Engineer: What is the target?

Analyst: It is a DinB family protein from Reinekea, possibly just one domain of it.

Engineer: The target sequence is: MKTLCYANNDVLDQLALLIELTRPVYRETAEGAQASIGQHVRHILDHYRAVKTGIEENCIDYNRRHRNSPVEHCPESALETINELKHWLSTGAFTNNDIAVISEICLNTTQSERLHSNLSRELLYLINHSIHHMAYSSVLAKQLNINLPAHIGLAPGTRTHLRHQSEELTHA

The starting antibody Fv is: VH: EVHLLESGGNLVQPGGSLRLSCAASGFTFSFYYMSWVRQAPGKGLEWVSGVLSNGRIKDYADAVKGRFTITRDNSKNTLYLQMNSLRAEDTAIYYCAKDHLRYTGYYLGSWGQGTLVTVSS VL: DIQMTQSPSSLSASVGDRVTITCQASQDVSRYLAWYQQKPGKAPELRIYDSTKLHTGVPSRFSGSGSGTDFTFTISSLQPEDIATYYCQQGLWGPRTFGPGTKVDIK

Modelled complex:
């Protein structure tokens, strides 16, 4: 459980760096893209909020919208939310309880499913979901003439592979 | 240049109250977690309290919970510590500290010179 | 609360010596560890953060290593201006907590 907490803390630190480096283009939509960097950031933070709220309700609803949140348009609001989430993770008061999950499952119709899960599995999902959106945001940033550090948006396994590959080249 | 200036340290009797202030300049105050750290004469460092950048989330060491209140005024770039029900063991130099990285809350990057609080009959 | 310990509590060394201080956390703190230097009569100053990263302006003779529960602070060649007390501090969990300090003197 503690490992998943500081892994999510690292993801949120990486997201904060992404937001800082993309401030000039945060609201812009690159040609051919469906969403701005700000919209991807809001998607990530909505999922974190859904888990945080879901612990109290014993049900995580990933369809829930956070109305009136300026996260999508305001980098400062997003960074403040990240700080609050990291503080939440730092409390260390997590029990791996069984928890229900509600999520949309159909591509062509609005249909949700209620699933059985546990908190550890959902903390792992937050890591992978956030990395996915950060990888896409890195591509968008490049299209908008912002180069992000190469490690942003890479999965843990991919980063391990690249480290080992670099070590092999150094010894060659 | 970051500058933190503590004030309000004084001699007080046990059971008394003091309010410490920390005037901040040289950085965007509203971006940073702020802390109070104390050091009793001849002793080590003890973190006392901290507050997130927006003022909504406050943290306290167990030794001061219920007696001390941390607040911040981002419009005045000022951090406060209200100390009530003071005890002899609260005697210390009290430092104001600014977090090292904005929005992170981990480390104490800049420190003031401290203000001395003495609790004695 | 996370308990932090340091070893040794004090040491004396000659100018040019390698000095090593250890810090142990009661729980896994990942890389979220800092080292502070406090010279006599002065406020503490951040030297190392994230276990290994030198704060701006810190001489390269200072270094840090470790992760999890066991951490090391090293001065590769002790200088007269390094006379101080050194504290570790964890920043990951709940209330920030400091080690008890290690006093470093010159022989």
């Amino acid at each position: 459980m503690k490992t998943l907490c500081y892994a999510n803390n690292d993801v949120l630190d990486q997201l904060a760096l992404l937001i800082e480096l993309t401030r000039p283009v945060y609201r812009e939509t690159a040609e051919g893209a469906q969403a701005s960097i700000g919209q991807h950031v809001r998607h990530i933070l909505d999922h974190y909020r859904a888990v945080k709220t879901g612990i109290e309700e014993n049900c995580i609803d990933y369809n829930r919208r956070h109305r009136n949140s300026p996260v999508e348009h305001c980098p400062e609001s997003a960074l403040e939310t990240i700080n609050e989430l990291k503080h939440w993770l730092s409390t260390g008061a997590f029990t791996n309880n069984d928890i229900a999950v509600i999520s949309e499952i159909c591509l062509n119709t609005t249909q949700s499913e209620r699933l059985h899960s546990n908190l550890s599995r959902e903390l792992l999902y937050l890591i992978n979901h956030s990395i996915h959106h950060m990888a896409y945001s890195s591509v968008l940033a490049k299209q908008l003439n912002i180069n992000l550090p190469a490690h942003i948006g890479l999965a843990p396994g991919t980063r391990t592979h690249l480290r080992h590959q670099s070590e092999e080249l150094t010894h060659a | 240049e970051v500058h933190l200036l503590e004030s309000g340290g004084n001699l007080v009797q046990p059971g008394g109250s003091l309010r410490l202030s920390c005037a901040a300049s040289g950085f965007t105050f509203s971006f940073y977690y702020m802390s109070w750290v104390r050091q009793a004469p001849g002793k080590g460092l003890e973190w006392v309290s901290g507050v997130l950048s927006n003022g909504r989330i406050k943290d306290y060491a167990d030794a001061v919970k219920g007696r001390f209140t941390i607040t911040r005024d981002n419009s005045k770039n000022t951090l406060y510590l209200q100390m009530n029900s003071l005890r002899a063991e609260d005697t210390a130099i009290y430092y104001c500290a600014k977090d090292h990285l904005r929005y992170t809350g981990y480390y104490l990057g800049s420190w003031g010179q401290g203000t001395l609080v003495t609790v004695s009959s | 609360d996370i308990q932090m310990t340091q070893s040794p509590s004090s040491l004396s060394a000659s100018v040019g010596d390698r000095v090593t201080i250890t810090c142990q956390a009661s729980q896994d703190v990942s890389r979220y560890l800092a080292w502070y230097q406090q010279k006599p009569g002065k406020a503490p100053e951040l030297r190392i953060y994230d276990s290994t990263k030198l704060h701006t302006g810190v001489p390269s003779r200072f270094s840090g290593s470790g992760s999890g529960t066991d951490f090391t602070f090293t001065i590769s060649s002790l200088q007269p201006e390094d006379i101080a007390t050194y504290y570790c501090q964890q920043g990951l969990w709940g209330p920030r907590t400091f080690g008890p300090g290690t006093k470093v003197d010159i022989k």

Where is the site?

Analyst: Numbering sequentially along each chain, it spans mainly helical target surface, from Lys2 to Arg23 and from Glu76 to Gly92. Every structure here is modelled, and every verdict on binding is calculated rather than measured.

Engineer: The first round combines heavy F31Y with light S51A and G94I. What happens?

Analyst: Heavy Phe31 rests against target Glu76, light Ser51 has no steady contact, and light Gly94 hydrogen-bonds to target Ser90, backbone to backbone. Predicted binding is stronger, so this becomes the parent sequence. Ile94 keeps that bond and adds packing against target His87 and Ser90, while Tyr31 stays on Glu76 and Ala51 remains uninvolved. The extra packing may help, though no substitution is isolated.

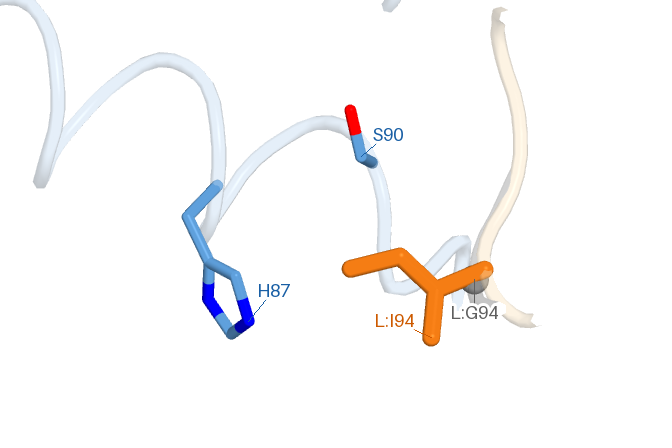
Light G94I is shown beside target His87 and Ser90, with the old residue gray, the new one orange and the target's residues blue. Throughout, dashed lines are the polar contacts of just the one model drawn; the text counts only contacts that most of the models share.

Engineer: What about heavy N54K and R56N with light D28F?

Analyst: Target Glu84 has a hydrogen bond with heavy Asn54 and a salt bridge with heavy Arg56, while light Asp28 hydrogen-bonds to target Tyr6. Predicted binding is much weaker, and the parent stays. Lys54 lies against target Glu80, Asn56 hydrogen-bonds to Glu84, and Phe28 only packs against Tyr6. Giving up the original polar pairings probably contributes.

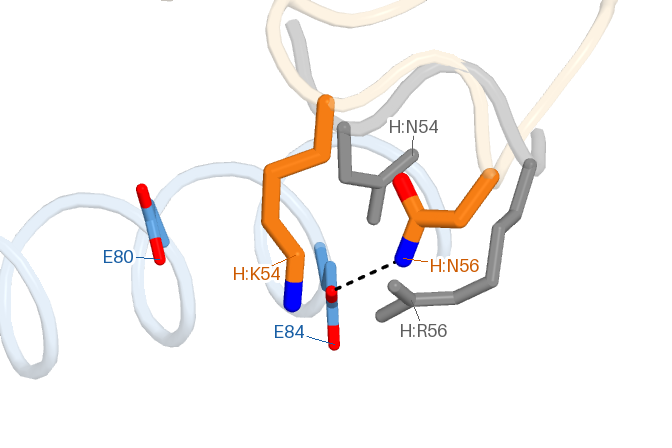
Heavy N54K and R56N appear with target Glu80 and Glu84.

Engineer: And heavy Y31I, S53G, R102G and Y103F?

Analyst: Tyr31 touches target Glu76, and Ser53 grazes target Asn83. Arg102 forms salt bridges with target Glu20 and Glu76, and Tyr103 covers target Ala16 and Leu79. The variant is set aside, with far weaker predicted binding. It cannot be placed reliably, so removing arginine's charge beside those glutamates is only a suspected cause.

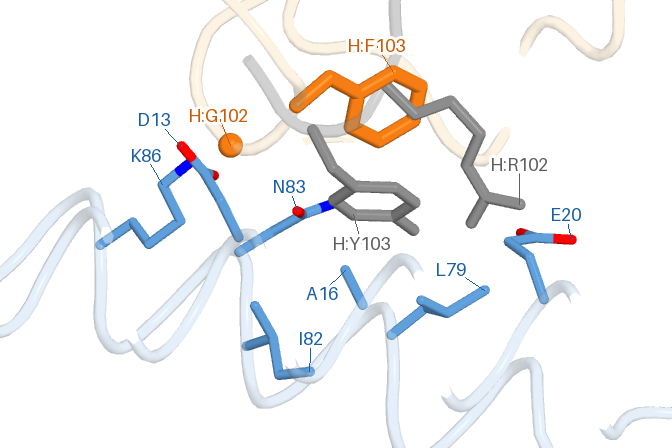
Heavy Y103F and R102G are drawn with target residues including Ala16, Glu20 and Leu79.

Engineer: What does light T52S do alone?

Analyst: Thr52 has no lasting contact with the target. Predicted binding is essentially unchanged, and the parent is kept. Ser52 makes no steady contact either, so the missing methyl group presumably matters little.

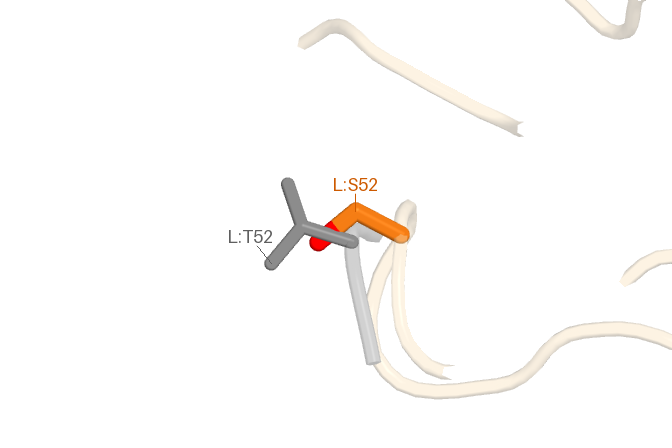
Light T52S is shown with no target residue near enough to draw.

Engineer: And light L92M?

Analyst: Leu92 packs against target Tyr6, and its backbone hydrogen-bonds to target Ser90. Predicted binding strengthens, making this the parent sequence. Met92 loses that bond but touches both Cys5 and Tyr6 on the target. Light Tyr32 and Trp93 also gain contacts with Tyr6, although heavy Arg102 loses its bridge to target Glu20. The longer, flexible side chain likely fits this patch better.

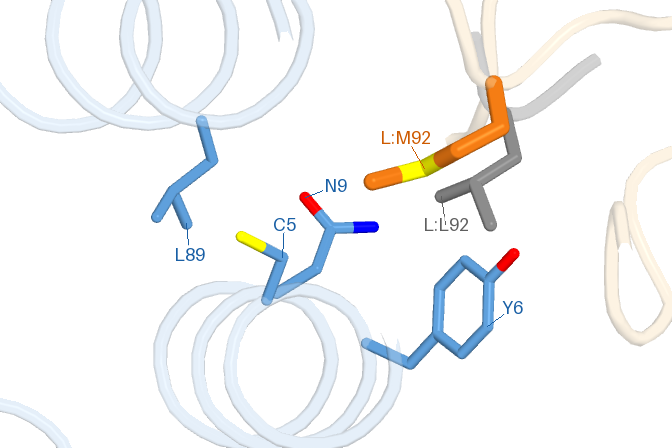
Light L92M sits among target Cys5, Tyr6, Asn9 and Leu89.

Engineer: How do heavy L52E, Y103E, T104N and Y106V fare?

Analyst: Leu52 lies against target Glu84, Tyr103 covers target Ala16 and Leu79, and Thr104 brushes target Asp13 and Lys86. Tyr106 touches target Ser90 and hydrogen-bonds to the backbone of target His87. Predicted binding weakens sharply, so none is kept. No dependable pose emerges, but new glutamates could be repelled by this acidic surface.

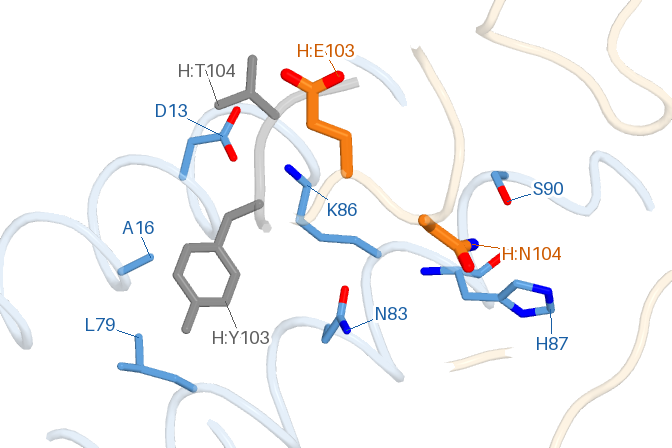
Heavy Y103E and T104N are overlaid on the parent's pose, near target Asp13, Ala16, Leu79 and Lys86.

Engineer: Next come heavy Y31K, L52Y and Y103H with light Y32L.

Analyst: Heavy Tyr31, Leu52 and Tyr103 rest on target Glu76, Glu84 and the Ala16–Leu79 patch, respectively. Light Tyr32 packs against target Tyr6 and hydrogen-bonds to target Asn9. With predicted binding much weaker, the parent stands. The variant's placement is uncertain, so contacts cannot explain the drop.

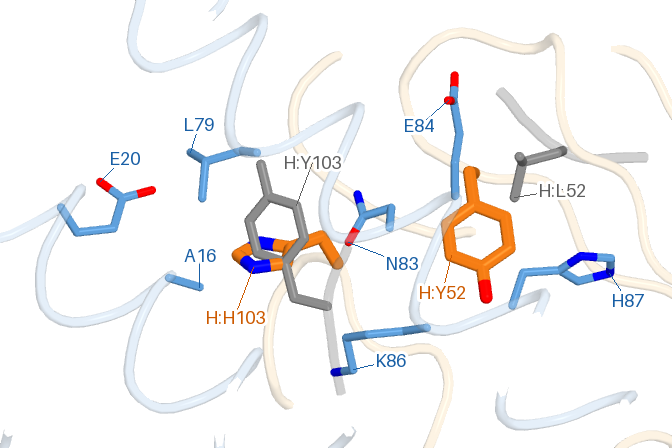
Heavy Y103H and L52Y are pictured with target residues including Ala16, Leu79 and Glu84.

Engineer: What about heavy Y31R, Y103M and Y106S?

Analyst: These tyrosines meet the target at Glu76, at Ala16 and Leu79, and at His87 and Ser90, respectively. Predicted binding is again far weaker, and the substitutions are dropped. Arg31 sits near target Arg23, a like charge, while Met103 only skims the surface and Ser106 loses steady contact. Repulsion and lost aromatic packing may both matter.

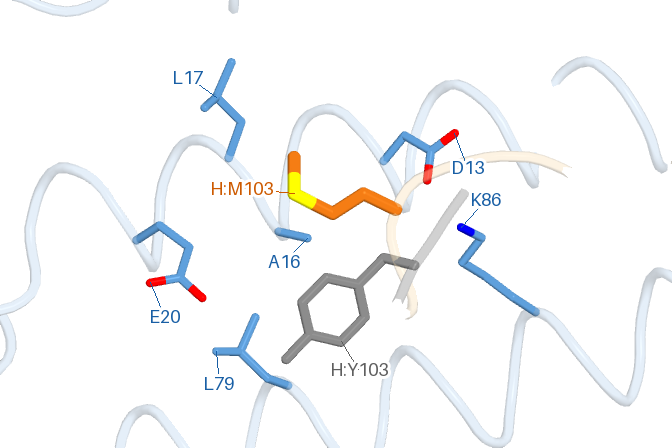
Heavy Y103M is shown near target Asp13, Ala16, Leu79 and Lys86.

Engineer: And heavy Y106G with light V29I, S30H and Y32N?

Analyst: Heavy Tyr106 contacts target His87 and Ser90. Light Val29 grazes target Tyr6, light Ser30 and Tyr32 pack against it, and Tyr32 also bonds to target Asn9. This round gives weaker predicted binding, leaving the parent in place. His30 and Asn32 still touch Tyr6, but the Asn9 bond goes, and Gly106 and Ile29 make no steady contact. Light Arg31 also loses salt bridges to target Asp10 and Asp13, another plausible cost.

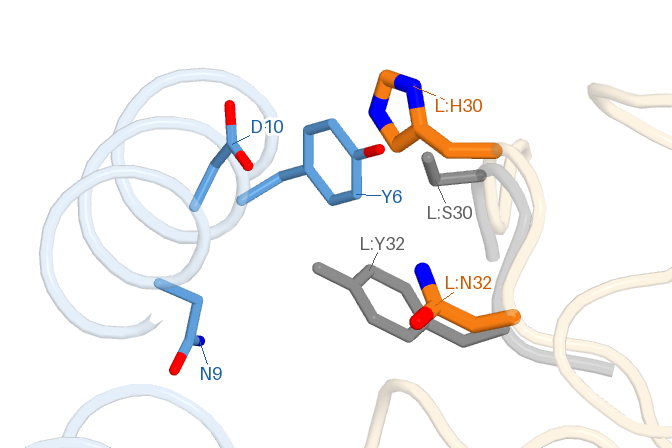
Light Y32N and S30H appear beside target Tyr6, Asn9 and Asp10.

Engineer: What follows from heavy I57W and D59S with light W93F?

Analyst: Heavy Ile57 and Asp59 flank target His87, with Asp59 hydrogen-bonded to it. Light Trp93 spans target Lys2, Cys5, Tyr6, Ser90 and Gly92, and hydrogen-bonds to Tyr6. Much weaker predicted binding rules this set out. Trp57 shifts to target Lys52 and Glu84, Ser59 disengages, and Phe93, lacking tryptophan's ring NH, loses Tyr6. The weakened hold on His87 and Tyr6 is a likely explanation.

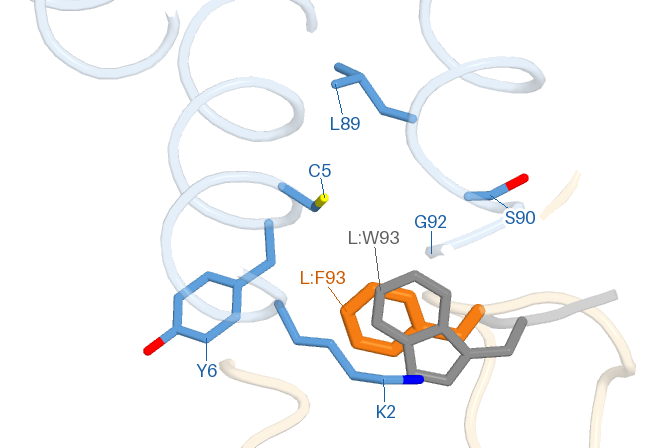
Light W93F is drawn with target Lys2, Cys5, Tyr6, Leu89, Ser90 and Gly92.

Engineer: How about heavy Y106E with light M92L and I94F?

Analyst: Heavy Tyr106 and light Ile94 both meet target His87 and Ser90, while light Met92 touches target Cys5 and Tyr6. Predicted binding is far weaker, so the parent remains. There is no trustworthy pose to interpret, though M92L reverses an earlier gain.

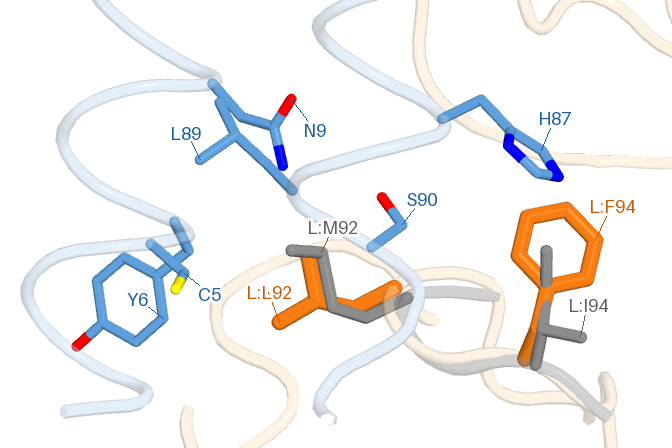
Light M92L and I94F are shown with target residues including Cys5, Tyr6, His87 and Ser90.

Engineer: And heavy Y31H with light S30M and M92N?

Analyst: Heavy Tyr31 leans on target Glu76, light Ser30 on target Tyr6, and light Met92 on target Cys5 and Tyr6. These are discarded too, as predicted binding is much weaker. The binding arrangement is unresolved, but polar asparagine may be a poor replacement for methionine's nonpolar packing.

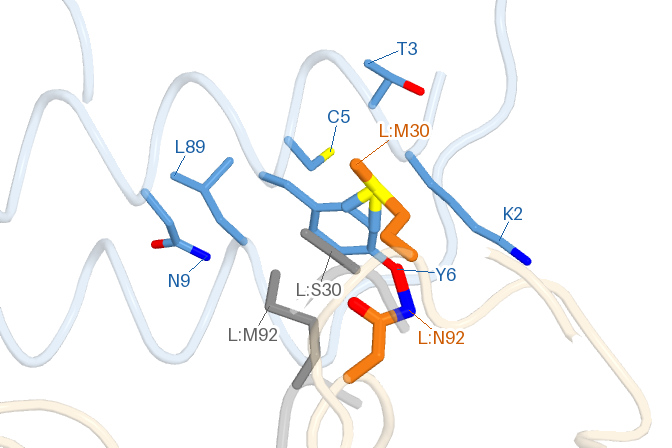
Light M92N and S30M appear near target Cys5, Tyr6, Asn9 and Leu89.

Engineer: What of heavy R56N and I57S with light S30M?

Analyst: Heavy Arg56 pairs with target Glu84, heavy Ile57 touches target His87, and light Ser30 touches target Tyr6. Predicted binding comes out weaker, and the parent holds. Ser57 and Met30 keep those partners, but Asn56 has no steady contact and light Met92 slips off target Cys5. Reduced packing or the lost positive charge could contribute.

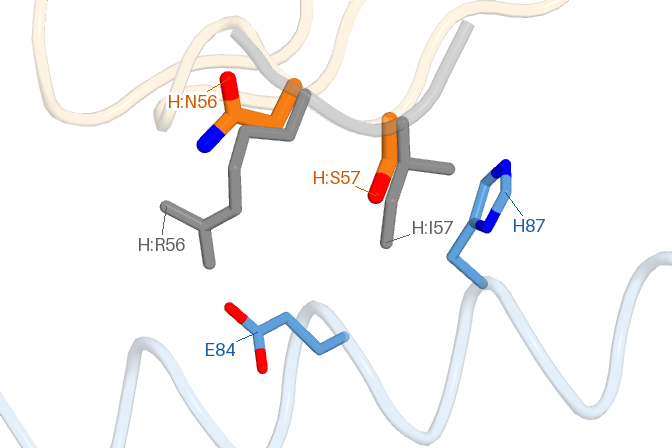
Heavy I57S and R56N are pictured with target Glu84 and His87.

Engineer: What about heavy S53G, R56K and Y107N with light M92F?

Analyst: Heavy Ser53 brushes target Asn83, heavy Arg56 bridges to target Glu84, and heavy Tyr107 makes no steady contact. Light Met92 lies against target Cys5 and Tyr6. Predicted binding is stronger, and this becomes the parent sequence. Phe92 keeps both contacts and extends to target Asn9, Leu89 and Ser90, while heavy Arg102 regains target Glu20. Gly53 and Asn107 stay off the target and Lys56 only grazes Glu84, so that salt bridge seems dispensable here. The ring's broader packing is a plausible reason, but it is not isolated.

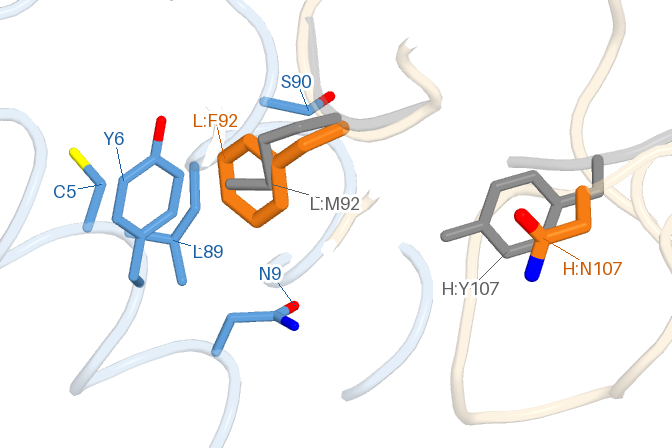
Light M92F and heavy Y107N are shown with target Cys5, Tyr6, Asn9, Leu89 and Ser90.

Engineer: And heavy Y33F, R102E and Y106I?

Analyst: Tyr33 just reaches target His87, and Tyr106 now hydrogen-bonds to target Asn9. Arg102 pairs with target Glu20 and Glu76, despite target Arg23 nearby. Predicted binding weakens, so the parent is retained. None of the new residues makes steady contact, and reversing the charge beside those glutamates probably hurts.

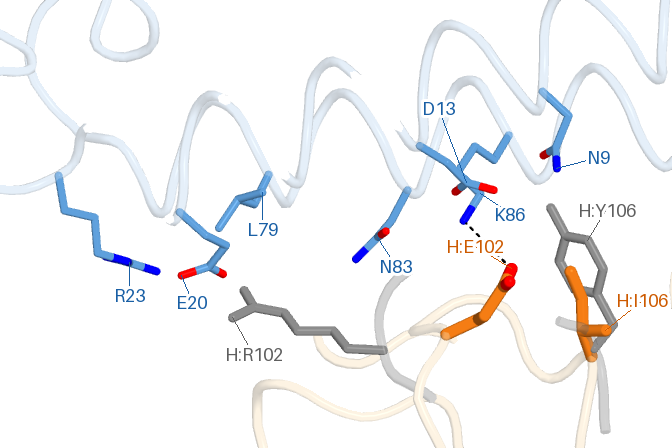
Heavy R102E and Y106I are drawn with target residues including Asn9, Glu20 and Arg23.

Engineer: Which design is best overall?

Analyst: It carries heavy F31Y, S53G, R56K and Y107N with light S51A, L92F and G94I. Its predicted binding is far stronger than the start's, with a confidently modelled interface. Its sequence is: VH: EVHLLESGGNLVQPGGSLRLSCAASGFTFSYYYMSWVRQAPGKGLEWVSGVLGNGKIKDYADAVKGRFTITRDNSKNTLYLQMNSLRAEDTAIYYCAKDHLRYTGYNLGSWGQGTLVTVSS VL: DIQMTQSPSSLSASVGDRVTITCQASQDVSRYLAWYQQKPGKAPELRIYDATKLHTGVPSRFSGSGSGTDFTFTISSLQPEDIATYYCQQGFWIPRTFGPGTKVDIK

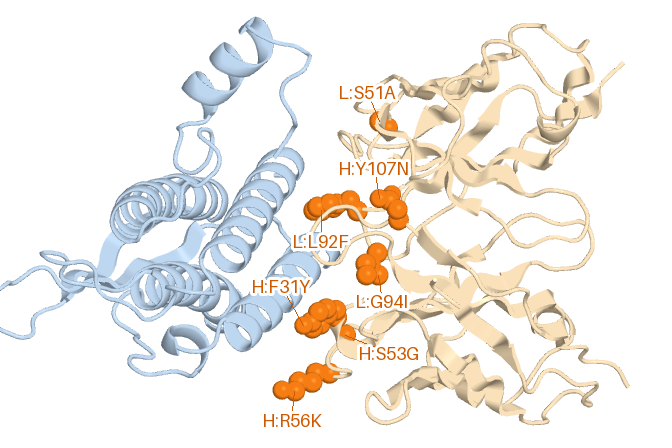
The whole final complex shows the target in pale blue, the binder in pale orange and side chains that differ from the start as orange spheres.

Engineer: What does this target want from a binder?

Analyst: The predictions favor a large nonpolar side chain at light 92, against target Cys5, Tyr6 and Leu89, with light Trp93 alongside and light Ile94's backbone bonded to target Ser90. They favor tyrosines, which can both pack and hydrogen-bond, at light 32 and heavy 31, 103 and 106. Heavy Arg102 and light Arg31 supply positive charge for target Glu20, Glu76 and Asp10. Heavy Leu52, Asn54, Ile57 and Asp59 cover the target from Glu80 to His87.

The predictions argue against adding acids to heavy CDR3, stripping out its tyrosines, or putting a positive charge at heavy 31, near target Arg23. Most of this rests on grouped substitutions, and only light L92M shows a predicted gain by itself.